The target was nucleoid-associated protein DCR71_04305 from Chloroflexota: MDLNMMKQAMQLKSNLEKAQKELEKMKVEAESGNGAVKVTANGKQKILSIKIAPEAVETGKAADLEKLVFKAVTGALDKSKELADEKLKKLTGGMKIPGLTD

The starting nanobody, numbered sequentially along its chain, was: EVQLVESGGGVVQPGRSLRLSCAASGFTISNAIMHWVRQAPGKGLEWIGNIKPDGTTDYNPSLKSLVTISRDDSTNTLYLQMNSLRAEDTAIYYCARLTLYYRRGILVGIDFYWGKGTLVTVSS

Modelled complex:
């Protein structure tokens, strides 16, 4: 029994909405400076936390710490993008619906 | 606000023809891909076909010889012509506009605009 196009589109819409909610709850982490900075983000590219080891904080070396934070944040956001892209791509990758996916 | 209102349904005898209308407001139908779908009692939705902005159409292969989709841009109205109607064509018929949202080539959202439908009953 073939699903009609509209039912497939409604199911896909529902599944996309569920996947977006799941991504909100999923977490990724990146670090820099051998663990001196750890950044956690969710699957929707939202930074959830930045944790800096106390021994990484040195007076007069703010620029060094800024580089480590930038690297960990960028890494966490990259992992978040990859997670979301993979999850959403798997969800839509097998469906061809005439007039909908053009 | 986008609205779609279907009309032209009713009781018809098998073998007859019927034309359904869909009056659109809140957008210009020649700028969208417009669809007809139907739902028979106790069944899922079945796609009938579409008409694109350039006027080309695509049809469900199982219905292609029985239906024609057209539009009148001056009245912003979509049409479905149905011929040689059969009892299995009894259904609620809907017109629809679907919008797809992509981000970096990945589908991330779908919006639907569709009406309440118009009932076609094919009965002797």
């Amino acid at each position: 029994m073939d699903l009609n196009m509209m039912k497939q589109a409604m199911q896909l819409k529902s599944n996309l909405e569920k996947a977006q909610k799941e991504l909100e709850k999923m977490k990724v982490e990146a670090e820099s400076g051998n663990g001196a900075v750890k950044v956690t983000a969710n699957g929707k590219q939202k930074i959830l936390s930045i944790k800096i080891a106390p021994e990484a904080v040195e007076t007069g070396k703010a620029a060094d710490l800024e580089k480590l934070v930038f690297k960990a944040v960028t890494g966490a956001l990259d992992k978040s993008k990859e997670l979301a892209d993979e999850k959403l791509k798997k969800l839509t990758g097998g469906m061809k619906i005439p007039g909908l996916t053009d | 606000e986008v609205q779609l209102v279907e009309s032209g349904g009713g009781v018809v005898q098998p073998g007859r023809s019927l034309r359904l209308s869909c009056a659109a407001s809140g957008f210009t139908i020649s700028n969208a891909i417009m669809h007809w779908v139907r739902q028979a009692p106790g069944k899922g939705l079945e796609w009938i076909g579409n008409i694109k902005p350039d006027g080309t159409t695509d049809y469900n292969p199982s219905l292609k010889s029985l239906v024609t989709i057209s539009r009148d841009d001056s009245t912003n109205t979509l049409y479905l012509q149905m011929n040689s109607l059969r009892a299995e064509d009894t259904a609620i018929y809907y017109c629809a506009r679907l919008t797809l949202y992509y981000r970096r080539g990945i589908l991330v959202g779908i919006d639907f605009y569709w009406g309440k439908g118009t009932l076609v009953t094919v009965s002797s």

All structures and binding effects described here were computed, and none was measured.

The first mutant carried I106T in CDR3, where the isoleucine lay against D85 and L88 on a target helix. Predicted affinity fell, and the starting design remained the parent sequence. The model could not place the mutant reliably, so there were no new contacts to read. Threonine keeps the branched shape of isoleucine but is smaller and more polar, which probably made it a poorer partner for target L88.

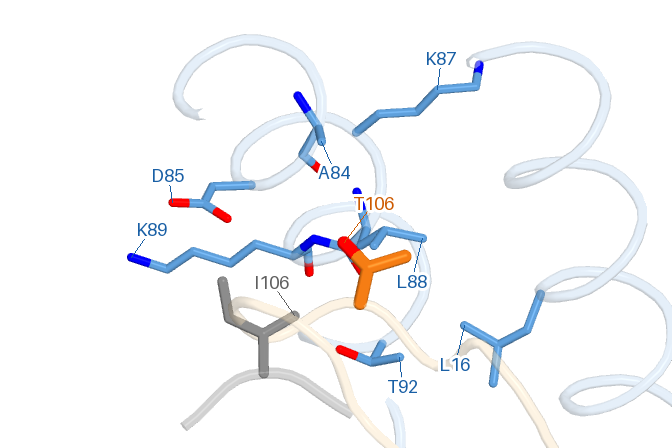
I106T is laid onto the parent's pose, with the old side chain gray, the new one orange and target residues, including D85, L88 and K89, blue. Dashes in these pictures mark polar contacts in a single prediction; the discussion ignores those that don't recur across predictions.

I33N/L100G/V108L combined one CDR1 edit with two in CDR3. Binder I33 had grazed target G99, binder L100 had rested on the target's own L100 and T101, and binder V108 had lightly touched target L16, Q20 and L88. This mutant was predicted to bind more tightly and became the parent sequence.

The pose shifted. Binder N33 settled against target G99, G100 kept only a faint contact with target L100, and L108 made a backbone hydrogen bond with target Q20. Elsewhere, binder Y102 gained a hydrogen bond to the backbone of target L100, and I110 came to rest on that same residue, while binder L45 and F112 lost contact with target M6 and K13, respectively. Removing the side chain at binder position 100 may have made room for the target's C-terminal loop, but this comparison could not separate the three edits.

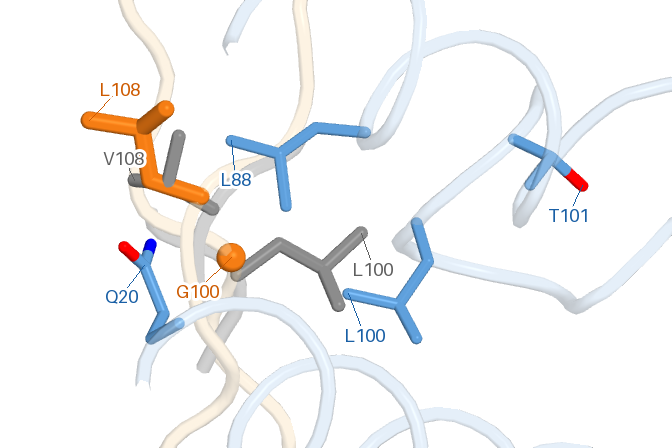
V108L and L100G are shown with target Q20, L88, L100 and T101.

L108F changed the newly introduced CDR3 leucine, whose contact was the backbone hydrogen bond with target Q20. By the model, the mutant was far less likely to bind, and the leucine stayed. No dependable complex emerged. A backbone bond gains nothing directly from a larger side chain, and the rigid ring may have been too bulky to fit beside the target helices.

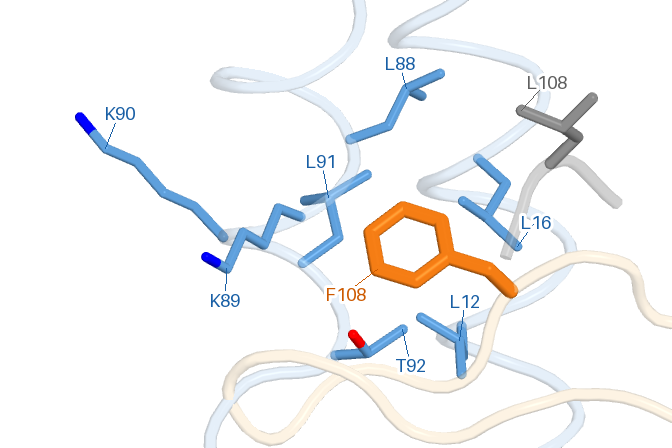
L108F is laid onto the parent's pose near target L16, L88 and T92.

F112Y added a hydroxyl to a CDR3 phenylalanine that sat against target M6 and M10. The edit was computed to be strongly unfavorable and was dropped. The mutant's position on the target was uncertain. Methionines offer a nonpolar surface well suited to a plain aromatic ring, and burying a hydroxyl there without a hydrogen-bond partner would plausibly be costly.

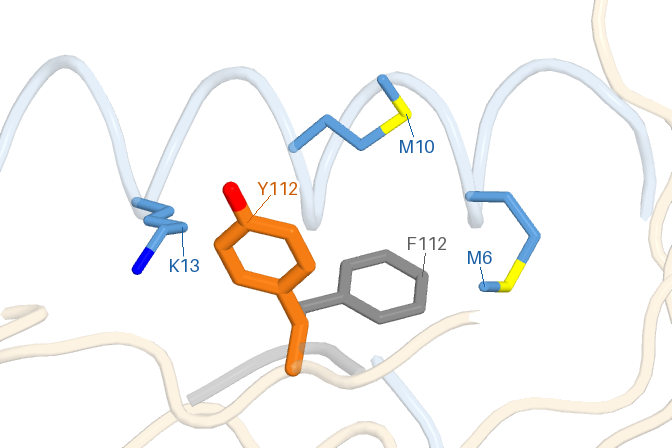
F112Y appears beside target M6, M10 and K13.

In N33T/G100F/I110V, the CDR1 asparagine had contacted target G99, and the CDR3 glycine had just reached target L100. Binder I110 had nestled among target L12, K13, L16 and L100, with a backbone hydrogen bond to K13. Predicted affinity fell sharply, leaving the parent sequence unchanged. The model found no convincing arrangement for the pair. Phenylalanine might have crowded the target loop, and valine might have underfilled the nonpolar site, but no single edit could be blamed.

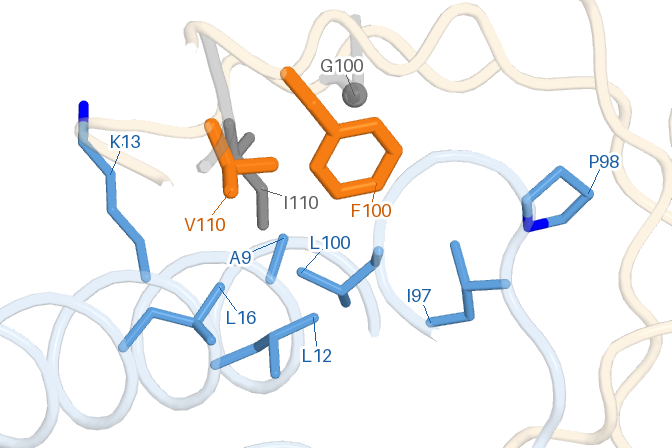
I110V and G100F are shown among target L12, K13, L16, P98 and L100.

K52R exchanged one basic residue for another in CDR2, where the lysine formed a salt bridge with D102, the target's last residue. Predicted affinity rose, and the edit was carried forward. Arginine made the same salt bridge, so the contacts alone did not explain the gain. Its longer reach and flat guanidinium group may have met the carboxylate with better geometry.

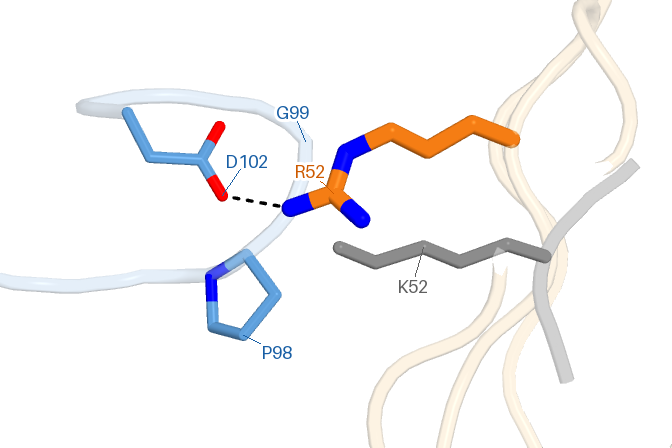
K52R is shown with target P98, G99 and D102.

I106T was then made in the parent sequence containing R52, where the CDR3 isoleucine touched target D85, L88 and K89. The mutant was predicted to bind much more weakly and was set aside. It had no trustworthy pose. Even charged residues such as aspartate and lysine have carbon atoms for a nonpolar side chain to lean on, and isoleucine probably covered these and the neighboring leucine better than threonine could.

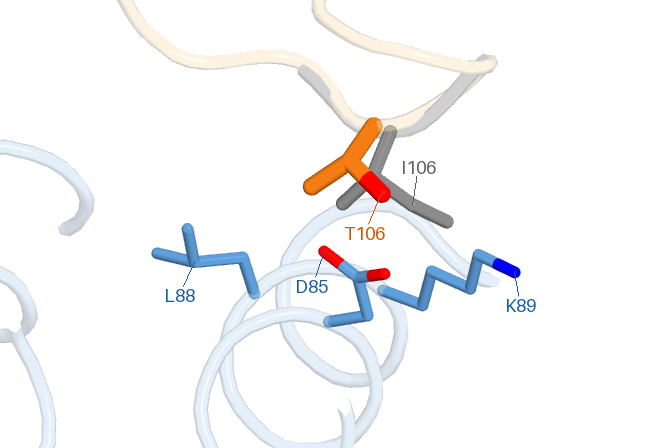
I106T appears next to target D85, L88 and K89.

L108V restored the starting residue at a CDR3 position where leucine had a backbone hydrogen bond with target Q20. The edit was computed to be favorable and entered the parent sequence. Valine kept that bond and added contact with target L88, although a salt bridge between binder R103 and target D85 was lost. The compact side chain seemed to fit this pose better than either leucine or phenylalanine. The result also suggested that the earlier gain from I33N/L100G/V108L had come from one or both of its other edits.

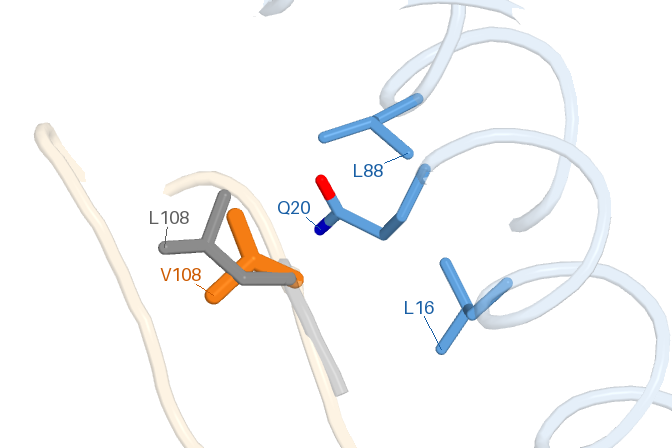
L108V is shown with target L16, Q20 and L88.

With V108 in place, the next mutant carried I106T, replacing an isoleucine that still lay against target D85, L88 and K89. A large fall in predicted affinity followed, and I106 was retained. The model could not settle on a binding geometry. Threonine had now been unfavorable in three backgrounds, which pointed to a need for nonpolar bulk at this position whatever the nearby edits.

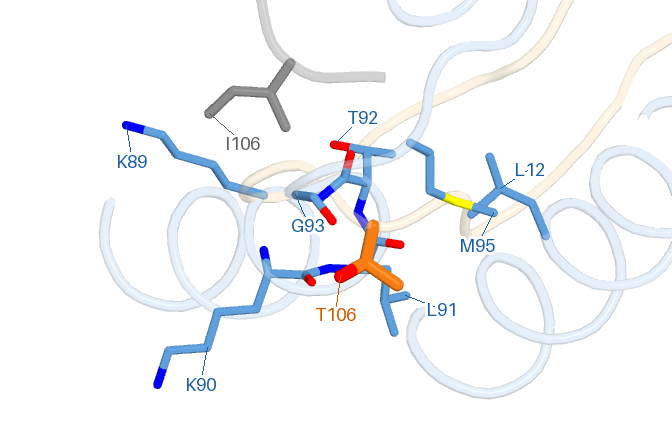
I106T is laid onto the parent's pose, with target K89, L91 and T92 among the residues drawn.

R104Y replaced a CDR3 arginine that leaned on target K81 and formed a salt bridge with target D85. The model made this mutant less likely to bind, so the arginine stayed. Tyrosine preserved the K81 contact but not the salt bridge. Binder H35 also lost contact with target P98, as did binder I106 with target K89. The simplest reading was that a neutral ring could supply packing but could not replace a positive charge beside the aspartate.

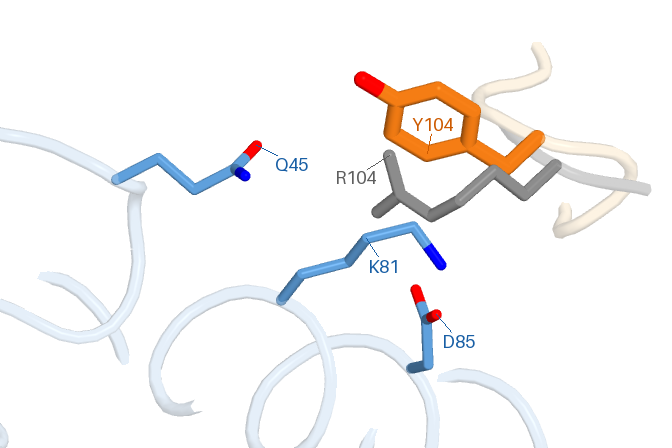
R104Y is shown beside target Q45, K81 and D85.

R52N altered the CDR2 arginine that paired with target D102. Binding was predicted to be far weaker, and the edit was not kept. No reliable structure of the complex was obtained. Asparagine is short and neutral, so it probably lacked both the reach and the charge that had let lysine and arginine hold the end of the target chain.

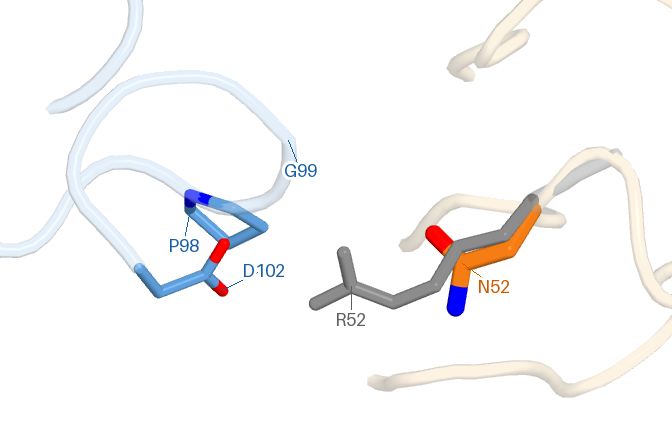
R52N is laid onto the parent's pose near target P98, G99 and D102.

G100L returned the starting leucine to CDR3, in place of a glycine that only brushed target L100. The change was computed to be highly unfavorable, and glycine remained in the parent sequence. The mutant could not be placed with any certainty. Because the starting design had accommodated leucine, its cost appeared to depend on context: after the pose shifted, the target loop may have occupied the space that the side chain needed.

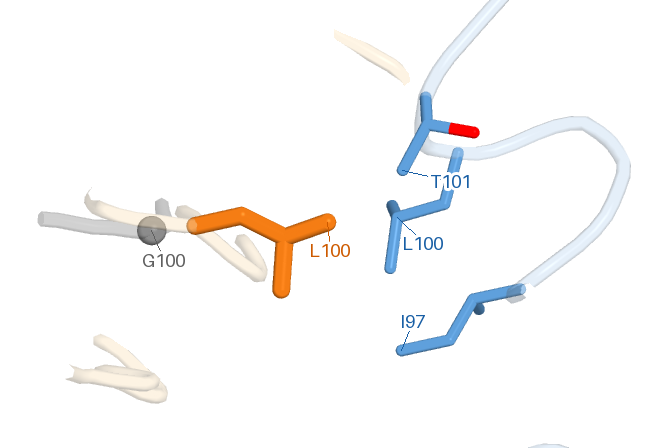
G100L appears with target I97, L100 and T101.

L98I moved the branch point of a side chain near the base of CDR3, where leucine contacted target L100. By the model, this mutant was more likely to bind, and it became the parent sequence. Isoleucine kept the contact with target L100 and also reached target M6, while binder H35 eased away from target P98. The new shape probably helped by joining the target's N-terminal helix and C-terminal loop in one nonpolar patch.

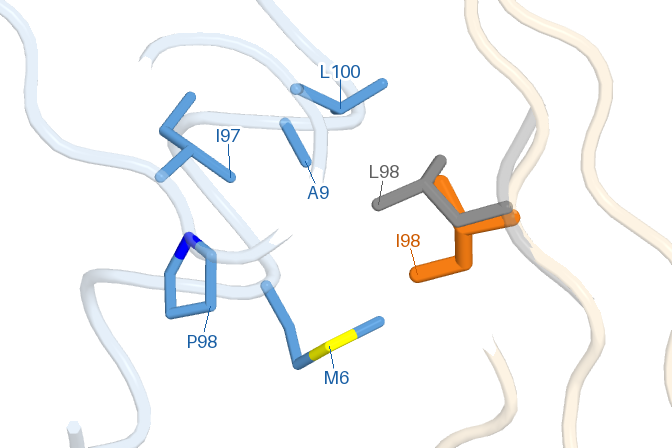
L98I is shown among target M6, A9, P98 and L100.

H35A/I110L/D111K edited CDR1 and CDR3 together. Binder H35 had been in marginal contact with target M5 and P98. Binder I110 had lain against target L12, K13, L16 and L100 with a backbone hydrogen bond to K13, and D111 had formed a salt bridge with that same lysine. Predicted affinity fell steeply, and none of the edits was carried forward. The model gave no credible pose. Putting a positive charge beside target K13 was a likely cause, although the reshaped side chain at 110 or the loss of the histidine could also have contributed.

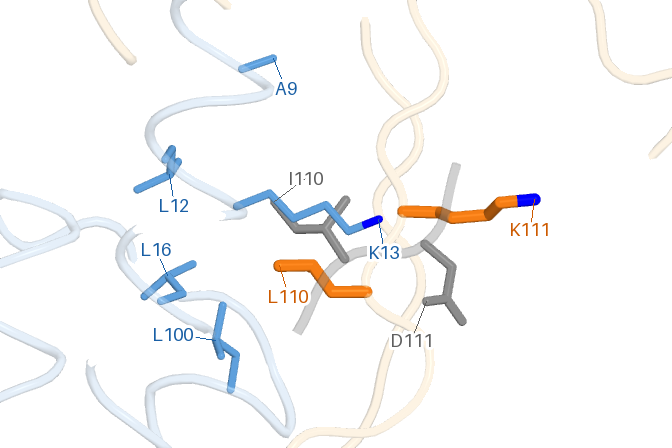
I110L and D111K are shown with target A9, L12, K13, L16 and L100.

G109L put a side chain on a CDR3 glycine that skimmed target L16. The mutant was much less likely to bind, according to the model, and the parent sequence stood. Its contacts could not be established. The glycine lay between binder V108 and I110, both of which made backbone hydrogen bonds with the target, so leucine may have distorted this stretch or collided with the helix facing it.

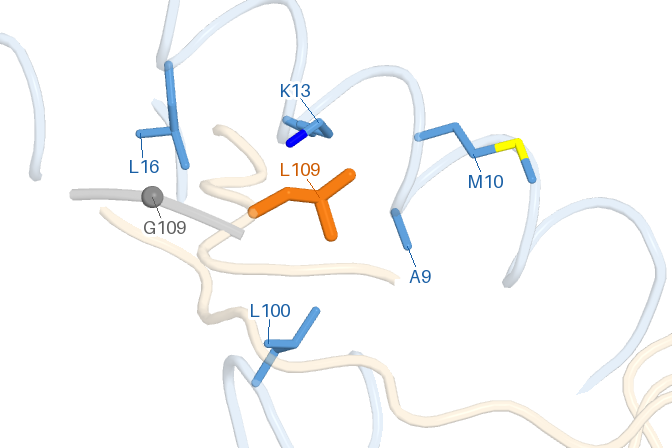
G109L is laid onto the parent's pose near target A9, K13 and L16.

N33D swapped an amide for a carboxylate in CDR1, where the asparagine by then had only a slight contact with target G99. The computed effect was strongly unfavorable, so asparagine was kept. The binding geometry was left unresolved. Since the two side chains are nearly the same size, charge was the likelier cause. Aspartate may have been costly to remove from water, or repelled by the target's acidic C-terminus.

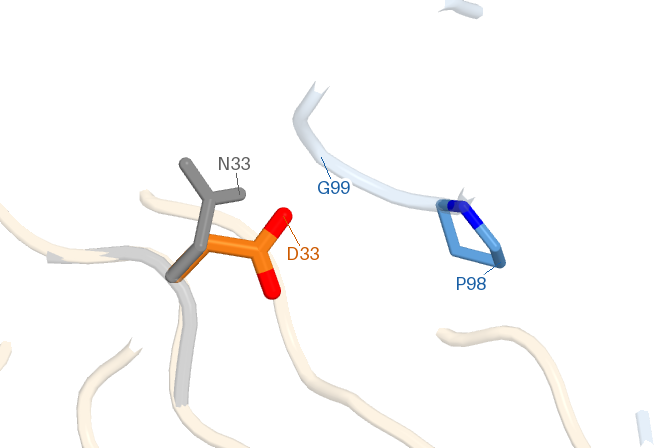
N33D is laid onto the parent's pose beside target P98 and G99.

R52L placed a nonpolar residue at the CDR2 position that formed the salt bridge with target D102. This mutant was predicted to bind far more weakly and was discarded. The model did not find a well-defined complex. Polar asparagine and nonpolar leucine had both fared badly where lysine and arginine made a salt bridge, which suggested that a positive charge on a long side chain was what mattered.

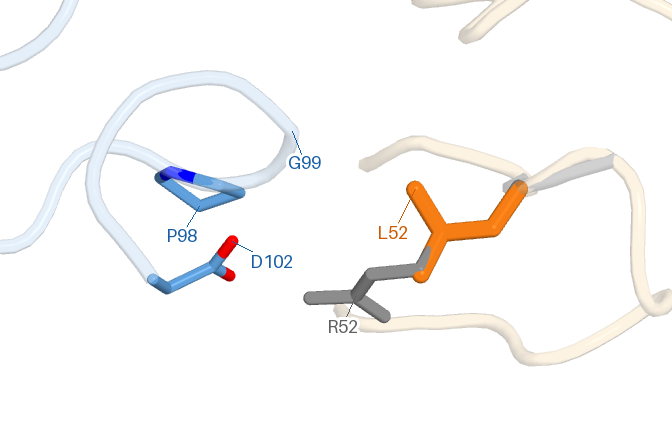
R52L is laid onto the parent's pose with target P98, G99 and D102.

G100F, this time on its own, replaced the CDR3 glycine that lightly touched target L100. Predicted affinity fell a long way, and the parent sequence was unchanged. No pose was firm enough to interpret. As with leucine, crowding of the target's C-terminal loop was the probable reason. This edit might therefore have been enough to account for the fall with N33T/G100F/I110V, although the separate effects of N33T and I110V remained unknown.

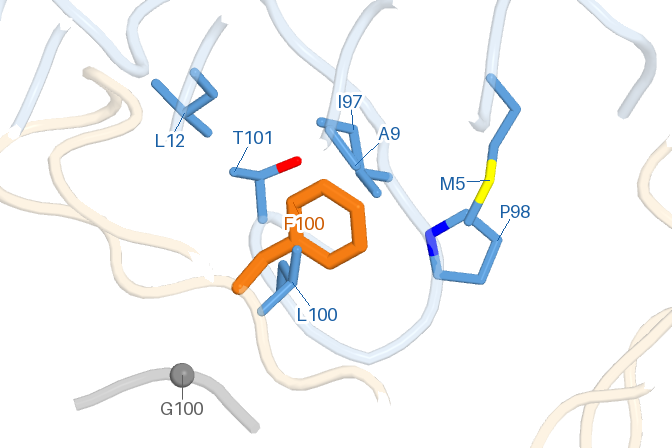
G100F is laid onto the parent's pose among target I97, P98, L100 and T101.

The best design overall was the L98I mutant, which differed from the start by I33N/K52R/L98I/L100G. It was predicted to bind far more tightly than the starting nanobody, and its interface was modelled with confidence.

Its sequence was: EVQLVESGGGVVQPGRSLRLSCAASGFTISNANMHWVRQAPGKGLEWIGNIRPDGTTDYNPSLKSLVTISRDDSTNTLYLQMNSLRAEDTAIYYCARITGYYRRGILVGIDFYWGKGTLVTVSS

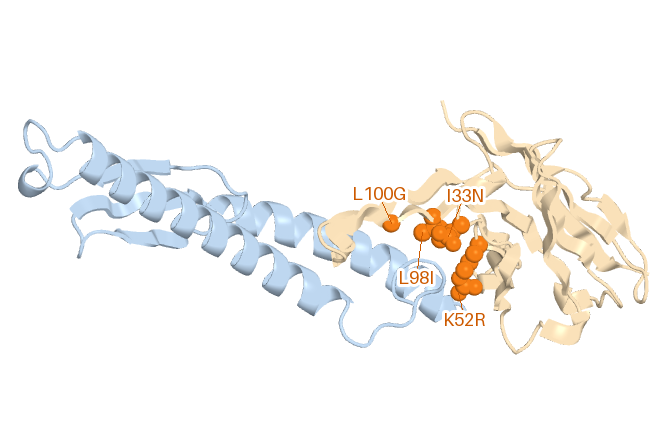
The whole final complex is shown with the target pale blue, the binder pale orange and the side chains that differ from the start as orange spheres.

Taken together, the predictions favored a closely fitted nonpolar surface, built mostly from CDR3, against the target's helices. Isoleucine at binder position 98 spanned target M6 and L100, and isoleucine at 106 covered target D85, L88 and K89. A compact valine at 108 met target L88, and phenylalanine at 112 lay along target M6, A9, M10 and K13. Binder L107 and I110 shared target L12 and L16, while framework residues V37, L45, W47 and W114 gathered around the target's N-terminal methionines. The case for L107, I110 and the framework residues rested on modelled contacts, since none was edited alone.

Around that surface, the predictions favored complementary charges: arginine at binder position 52 for target D102, arginine at 104 for target D85 and, less certainly, aspartate at 111 for target K13. Beside the target's C-terminal loop, where binder Y102 made a hydrogen bond to the backbone, they favored glycine at binder position 100 and neutral asparagine over aspartate at 33. The binder changes they weighed against were bulky side chains at 100, 108 or 109, hydroxyl-bearing replacements at 106 or 112, a negative charge at 33, and loss of the positive charge at 52 or 104.